Biochemist: The target is a delta glutathione S-transferase from Acrididae.

Target sequence: MPKLRLYHAEASPPCRTVRMVARTLGLELQLVDVDLLQNEHLKPQFLQMNPQHQVPLLDDNGFYLPESRAIIAYLVDNYAKDDSLYPRDPKKRATVNRMLFFDAGTLWMNYHIYQMPIFYGQPGDPEKQKKMLEAFALFDKLLEGKEWAAGSHVTIADYALAVTATSAQWSGVDLKVYDNVTRWLERTKEGITCFDEINNSSFAALKELLQKLKEKLAEMSVDK

Starting minibinder sequence: SISPPELAENYRILIGVLKRALRSPDAEMVYMTFLFIHFVRLSQMIHKISDDEENRNLEAMRRAAADGDYPALRRAITRYIRWLERELAKL

Computed backbone of the complex, before any changes:
Amino acid sequence: MPKLRLYHAEASPPCRTVRMVARTLGLELQLVDVDLLQNEHLKPQFLQMNPQHQVPLLDDNGFYLPESRAIIAYLVDNYAKDDSLYPRDPKKRATVNRMLFFDAGTLWMNYHIYQMPIFYGQPGDPEKQKKMLEAFALFDKLLEGKEWAAGSHVTIADYALAVTATSAQWSGVDLKVYDNVTRWLERTKEGITCFDEINNSSFAALKELLQKLKEKLAEMSVDK
Amino acid sequence: SISPPELAENYRILIGVLKRALRSPDAEMVYMTFLFIHFVRLSQMIHKISDDEENRNLEAMRRAAADGDYPALRRAITRYIRWLERELAKL
Repeated sequence: MPKLRLYHAEASPPCRTVRMVARTLGLELQLVDVDLLQNEHLKPQFLQMNPQHQVPLLDDNGFYLPESRAIIAYLVDNYAKDDSLYPRDPKKRATVNRMLFFDAGTLWMNYHIYQMPIFYGQPGDPEKQKKMLEAFALFDKLLEGKEWAAGSHVTIADYALAVTATSAQWSGVDLKVYDNVTRWLERTKEGITCFDEINNSSFAALKELLQKLKEKLAEMSVDK
Repeated sequence: SISPPELAENYRILIGVLKRALRSPDAEMVYMTFLFIHFVRLSQMIHKISDDEENRNLEAMRRAAADGDYPALRRAITRYIRWLERELAKL
């Protein structure tokens, strides 16, 4: 019986954050594909596990936990061999937490607000773009004098922020104008050995999802 | 970028889906509409394509489906089929 199960979608950036942390910890995740195309995330079975109707959702022997940033904190606290990724020292932990909340409420949030309508075929909104670029400029300033987002060593904050930065980069945001972000992202890619594997597979999964949708629509196009 | 033969194949499939949706009960029509919208939006994202008339038709379909305005949805679907047929003829 699998010990840890993750309800996920391969193309989902927050799901990549959880998968990278689990891989770094040497944890085996049973990945359960949630087919968002058939509204599986809205079925009663999934609703009982997660009222928010979102992926990722961790199942640790019947303990259901949504929110990628909460999941990675939980995984380190319960399964890591030491506390380096999420220090127990209150001041170090507060510094990691502030960067996780900065990602959730500022960096990811402004990227998501700007980029999601564009993914769904709307023109880019210049006001939303400005707020997103200001969030990256602020992130660049917060990285001044630091090797890692929370200080002198890698933490779960770097995992979450790197998924945000890479997602923005893949969507065409020019990160090269942010010197500290650029140096930090290259360091993070080198320091997280599974980084390229997991993040590149997510882009390939978007193309595969498009092909699966096409096949499903082709089946539906035939008269009964 | 997407090739003309592949785009033409996509358009034929989409026309077929929408024509069948028009012949379907309201609940099935709505389900088919949201699958259709998801495909088109994902295709636009991956292939970096956008057309103002297509986007207006897409939004009209989405709004009508979300509001449960089935006559408006059937009109939006019909308009989108005509757009697809015009575009297919160019390929």

Structural biologist: The structures and the changes in binding are all computed predictions, not measurements.

Biochemist: The first candidate changes binder leucine 35 to arginine. What happens?

Structural biologist: Leu35, on the binder's second helix, rests against target Lys216 and Met220. The substitution is predicted to be harmful, so the start remains the running best. No reliable binding arrangement emerges, probably because a charged group suits neither the greasy methionine nor the positive lysine.

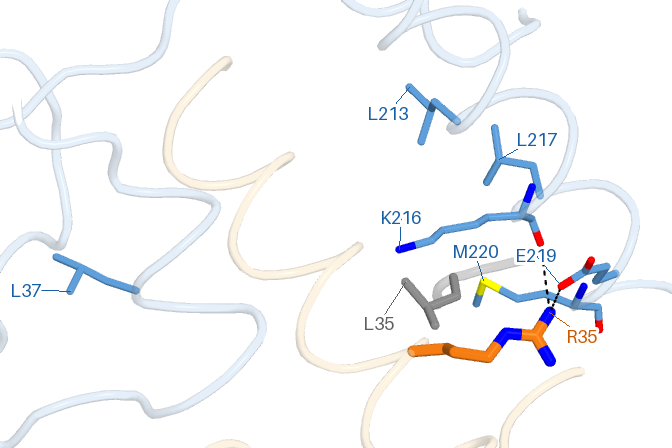
Leucine 35 to arginine, with the old side chain gray, the new one orange, and target residues, including Lys216 and Met220, blue. Here and below, any dashes link polar atoms that lie close in one sampled model; a bond that most other predictions lack is treated as absent in the text.

Biochemist: What about glutamate 9 to serine, phenylalanine 39 to tyrosine and leucine 42 to alanine together?

Structural biologist: Glu9 forms a salt bridge with target Lys214, Phe39 lies against Leu210, Leu213, Lys214 and Leu217, and Leu42 meets Leu209 and Leu210. Computed binding goes down, and the binder cannot be placed with confidence. Lost charge pairing or poorer hydrophobic packing could each contribute.

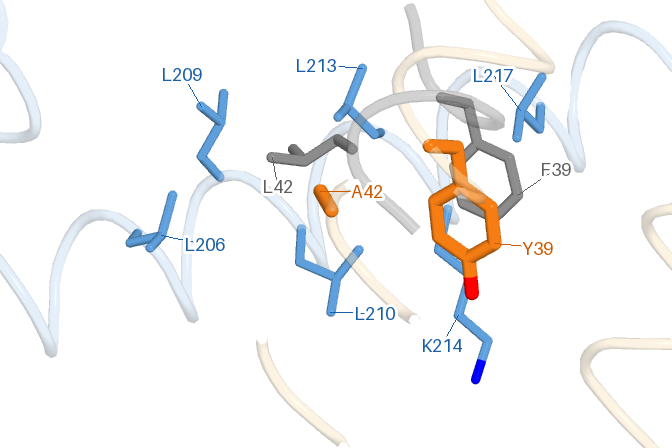
Phenylalanine 39 to tyrosine and leucine 42 to alanine, with target Leu209, Leu210, Leu213 and Leu217.

Biochemist: And phenylalanine 34 to glutamine?

Structural biologist: Phe34, on the second helix, has no consistent target contact. This is predicted to be helpful and becomes the running best. Gln34 has no steady partner either, while binder Met45 gains target Trp170 and loses Leu206. The contacts do not clearly explain the gain.

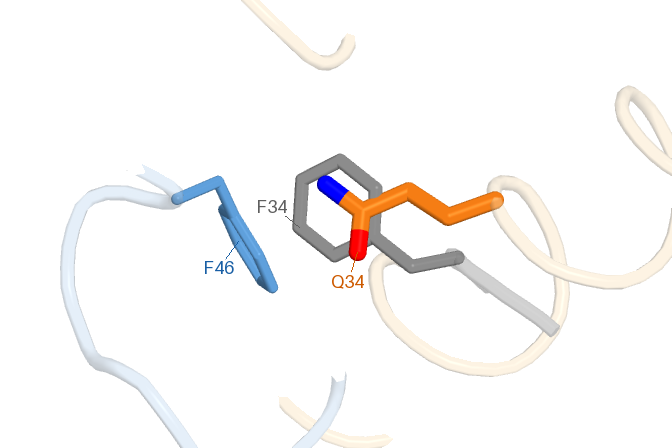
Phenylalanine 34 to glutamine, with target Phe46.

Biochemist: With Gln34 in place, how does methionine 45 to glutamine fare?

Structural biologist: Met45 leans on target Trp170. Computed binding goes down sharply, leaving no dependable model of the complex. Glutamine is similar in length, so its polar amide is the likely problem beside that aromatic ring.

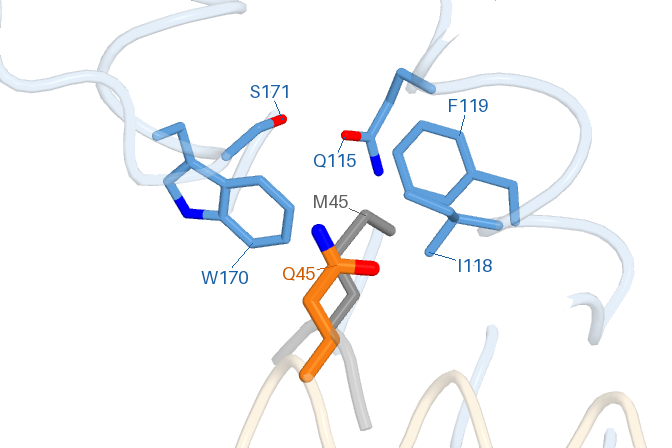
Methionine 45 to glutamine, with target Phe119 and Trp170.

Biochemist: What does phenylalanine 36 to valine do?

Structural biologist: Phe36 only grazes target Leu217. The substitution is predicted to be harmless but brings no gain, so Phe36 stays. Valine grazes the same leucine, suggesting that the ring adds little. Elsewhere, binder Val17 gains target Met220 and Met45 regains Leu206, while binder Met45 and Ile46 both lose Trp170.

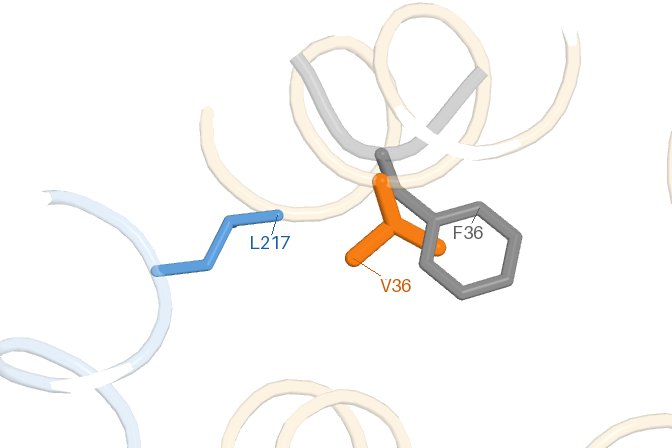
Phenylalanine 36 to valine, with target Leu217.

Biochemist: Suppose we combine arginine 23 to tyrosine, arginine 41 to lysine and isoleucine 46 to lysine?

Structural biologist: Arg23 pairs with target Asp223, Arg41 hydrogen-bonds to the Gly121 backbone, and Ile46 sits among Trp170, Leu206, Lys207 and Leu210. The combination is predicted to be very harmful, and the binder's placement becomes uncertain. Putting a charge in the largely hydrophobic site of Ile46 is one plausible cause, but the effects cannot be separated.

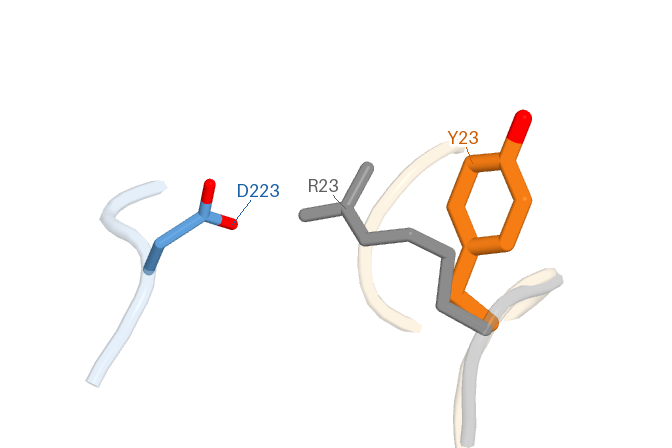
Arginine 23 to tyrosine, with target Asp223 and the candidate overlaid on the earlier pose.

Biochemist: How about phenylalanine 39 to glutamine?

Structural biologist: Phe39 covers target Leu210, Leu213, Lys214 and Leu217, along one face of a helix. Computed binding goes down steeply, with no trustworthy arrangement left. That leucine-rich face probably needs the broad nonpolar surface of the ring.

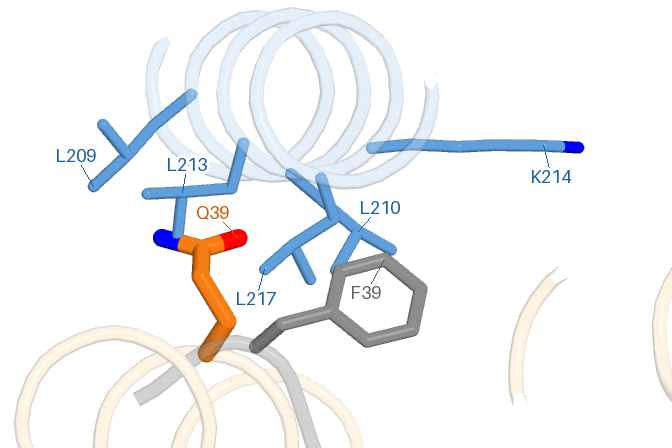
Phenylalanine 39 to glutamine, overlaid on the earlier pose, with target Leu210, Leu213, Lys214 and Leu217.

Biochemist: What comes of asparagine 10 to leucine, glutamine 34 to isoleucine and arginine 62 to aspartate?

Structural biologist: Asn10 hydrogen-bonds to target Lys214, Gln34 has no regular partner, and Arg62, on the third helix, touches the target loop at Gly121 and Gln122. This candidate is predicted to be strongly harmful and gives no convincing complex. It removes a hydrogen-bonding group, makes position 34 hydrophobic again and reverses a charge, any of which might matter.

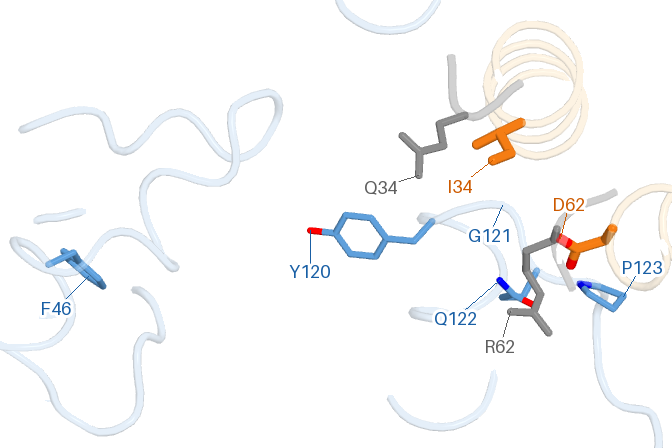
Arginine 62 to aspartate and glutamine 34 to isoleucine, with target Phe46, Gly121 and Gln122.

Biochemist: And arginine 62 to lysine alone?

Structural biologist: Arg62 lies along target Gly121 and Gln122. With lysine, computed binding goes down. Lys62 meets Gln122 and Pro123, while binder Arg41 and Lys48 lose their hydrogen bonds to the backbones of target Gly121 and Trp170, respectively. The charge is unchanged, so fit against the loop seems to matter.

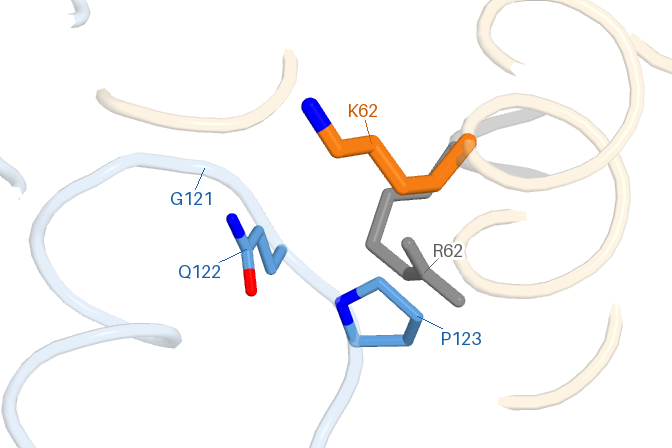
Arginine 62 to lysine, with target Gly121, Gln122 and Pro123 and the old binder overlaid on the new pose.

Biochemist: What about glutamine 34 to leucine?

Structural biologist: Gln34 makes no lasting contact with the target. Leucine is predicted to be very harmful, and the binder has no reliable placement. Contacts offer no explanation, but since glutamine also outperforms phenylalanine, this position may prefer a polar side chain.

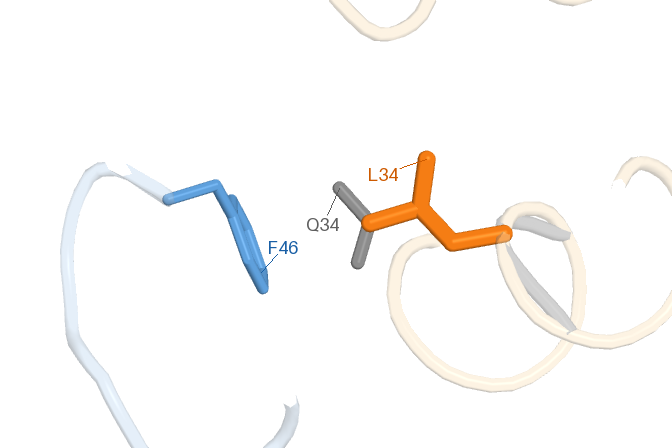
Glutamine 34 to leucine, overlaid on the earlier pose, with target Phe46.

Biochemist: How do glycine 16 to lysine, glutamine 34 to lysine and arginine 62 to glutamine fare together?

Structural biologist: Gly16, on the first helix, just brushes target Ser221, Gln34 has no steady partner, and Arg62 touches Gly121 and Gln122. Computed binding goes up, and all three enter the running best. Lys16 rests on Ser221, Lys34 still lacks a consistent contact, and Gln62 hydrogen-bonds to the Gly121 backbone. This candidate alone cannot tell us which deserves credit.

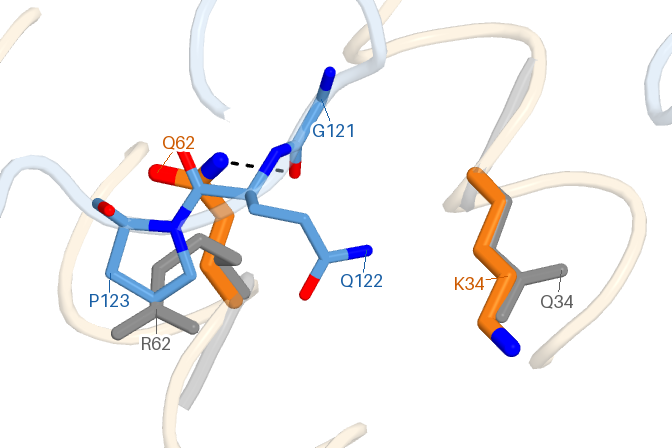
Arginine 62 to glutamine and glutamine 34 to lysine, with target Gly121, Gln122 and Pro123 and the old binder overlaid on the new pose.

Biochemist: From there, what does isoleucine 46 to tryptophan do?

Structural biologist: Ile46 now nestles among target Phe203, Leu206, Lys207 and Leu210. The substitution is predicted to be harmful. Trp46 reaches Trp170 but gives up Leu206, and binder Leu42 loses target Leu210. The bulky ring probably disturbs the neighboring packing.

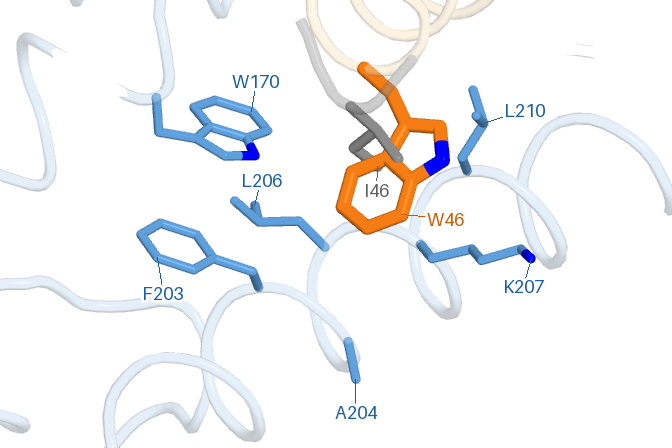
Isoleucine 46 to tryptophan, with target Trp170, Phe203, Leu206 and Leu210.

Biochemist: And isoleucine 46 to asparagine?

Structural biologist: Ile46 starts in that same site, between target Phe203 and Leu210. Computed binding goes down a long way, and no credible complex emerges. Taken with tryptophan, this suggests that the site wants a nonpolar side chain of moderate size.

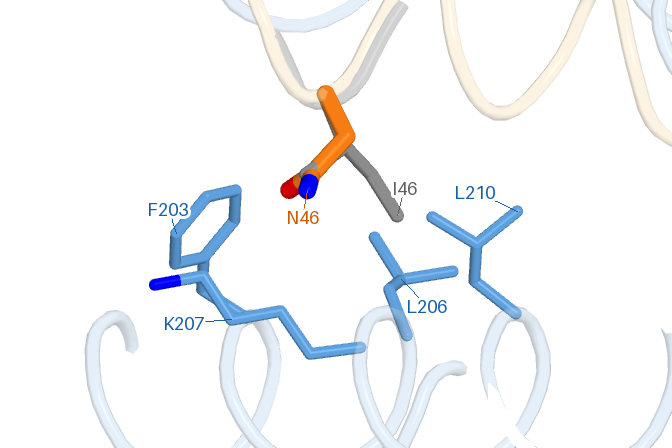
Isoleucine 46 to asparagine, overlaid on the earlier pose, with target Phe203, Leu206, Lys207 and Leu210.

Biochemist: What if we return lysine 34 to glutamine?

Structural biologist: Lys34 has no persistent target contact. The reversal is predicted to be harmful, so lysine stays. Gln34 touches target Gly124 and binder Leu35 gains Leu213, but binder Arg23 loses its salt bridge to Asp223, and His38 its hydrogen bond to the target's Phe119 backbone. Lysine therefore appears to help, perhaps by influencing how the binder sits.

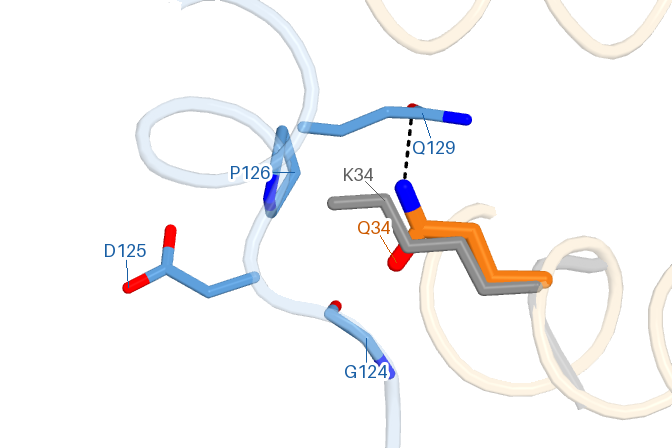
Lysine 34 to glutamine, with target Gly124 and Asp125 and the old binder overlaid on the new pose.

Biochemist: And returning lysine 16 to glycine?

Structural biologist: Lys16 lies against target Ser221. Computed binding is essentially unchanged, and the running best keeps lysine. Glycine only skims the serine, so that contact seems to count for little.

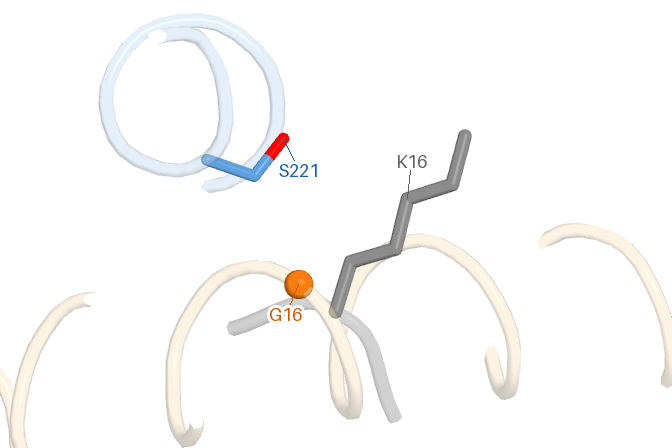
Lysine 16 to glycine, with target Ser221.

Biochemist: What about methionine 32 to leucine, leucine 35 to tryptophan and arginine 63 to tryptophan?

Structural biologist: Met32 touches target Met220, Leu35 meets Lys216, Leu217 and Met220, and Arg63 has no steady partner. Together they are predicted to be harmful. Leu32 keeps Met220, Trp35 trades Leu217 for Leu213, Trp63 reaches target Pro123, and binder Arg20 gains packing against Met220. The larger rings may fit less well despite the added contacts, though no single substitution can be blamed.

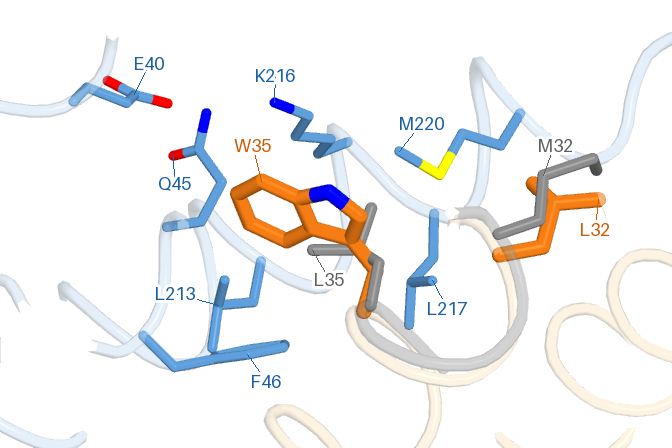
Leucine 35 to tryptophan and methionine 32 to leucine, with target Leu213, Lys216, Leu217 and Met220.

Biochemist: How does glutamine 62 to alanine fare?

Structural biologist: Gln62 hydrogen-bonds to the backbone of target Gly121. Computed binding goes up greatly, making this the running best. Ala62 tucks against Gln122 and Pro123, binder His38 and Arg41 gain packing against target Phe119, and binder Leu42 gains Leu206. A small side chain probably lets the surfaces settle together, outweighing the lost hydrogen bond.

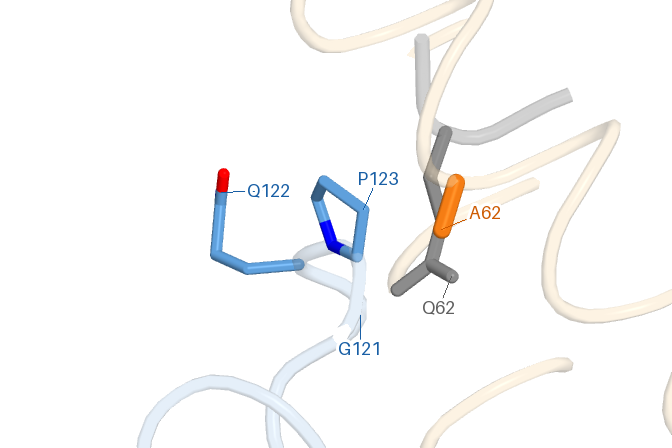
Glutamine 62 to alanine, with target Gly121, Gln122 and Pro123.

Biochemist: Which design is best overall?

Structural biologist: That one, which differs from the start by Lys16, Lys34 and Ala62. Its predicted binding is far better, and its interface is modelled with confidence.

Final sequence: SISPPELAENYRILIKVLKRALRSPDAEMVYMTKLFIHFVRLSQMIHKISDDEENRNLEAMARAAADGDYPALRRAITRYIRWLERELAKL

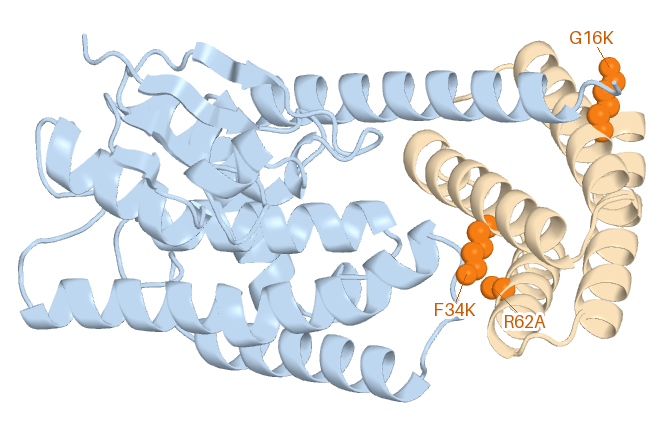
The whole final complex, with the target pale blue, the binder pale orange, and side chains that differ from the start as orange spheres.

Biochemist: So what does this target want from a binder?

Structural biologist: The predictions favor a hydrophobic face on the binder's second helix, laid along the target stretch from Phe203 to Met220. That means an aromatic ring at 39, a medium-sized nonpolar residue at 46, methionine at 45 beside target Phe119 and Trp170, and leucine at 35. Leu42 belongs to the same face, though its contribution is never isolated.

They also favor a small residue at binder position 62, against the target's Gln122 and Pro123, and a polar one at 34, with lysine the best of those tried despite having no steady contact. Around this core, the modelled binder pairs Arg20 and Arg23 with target Asp223, Asn10 with Lys214, and His38 with the Phe119 backbone. Binder positions 16 and 36 tolerate the smaller residues tried.

The predictions argue against polar replacements at 39, 45 and 46, arginine at 35, tryptophan at 46, hydrophobic residues at 34 and long side chains at 62.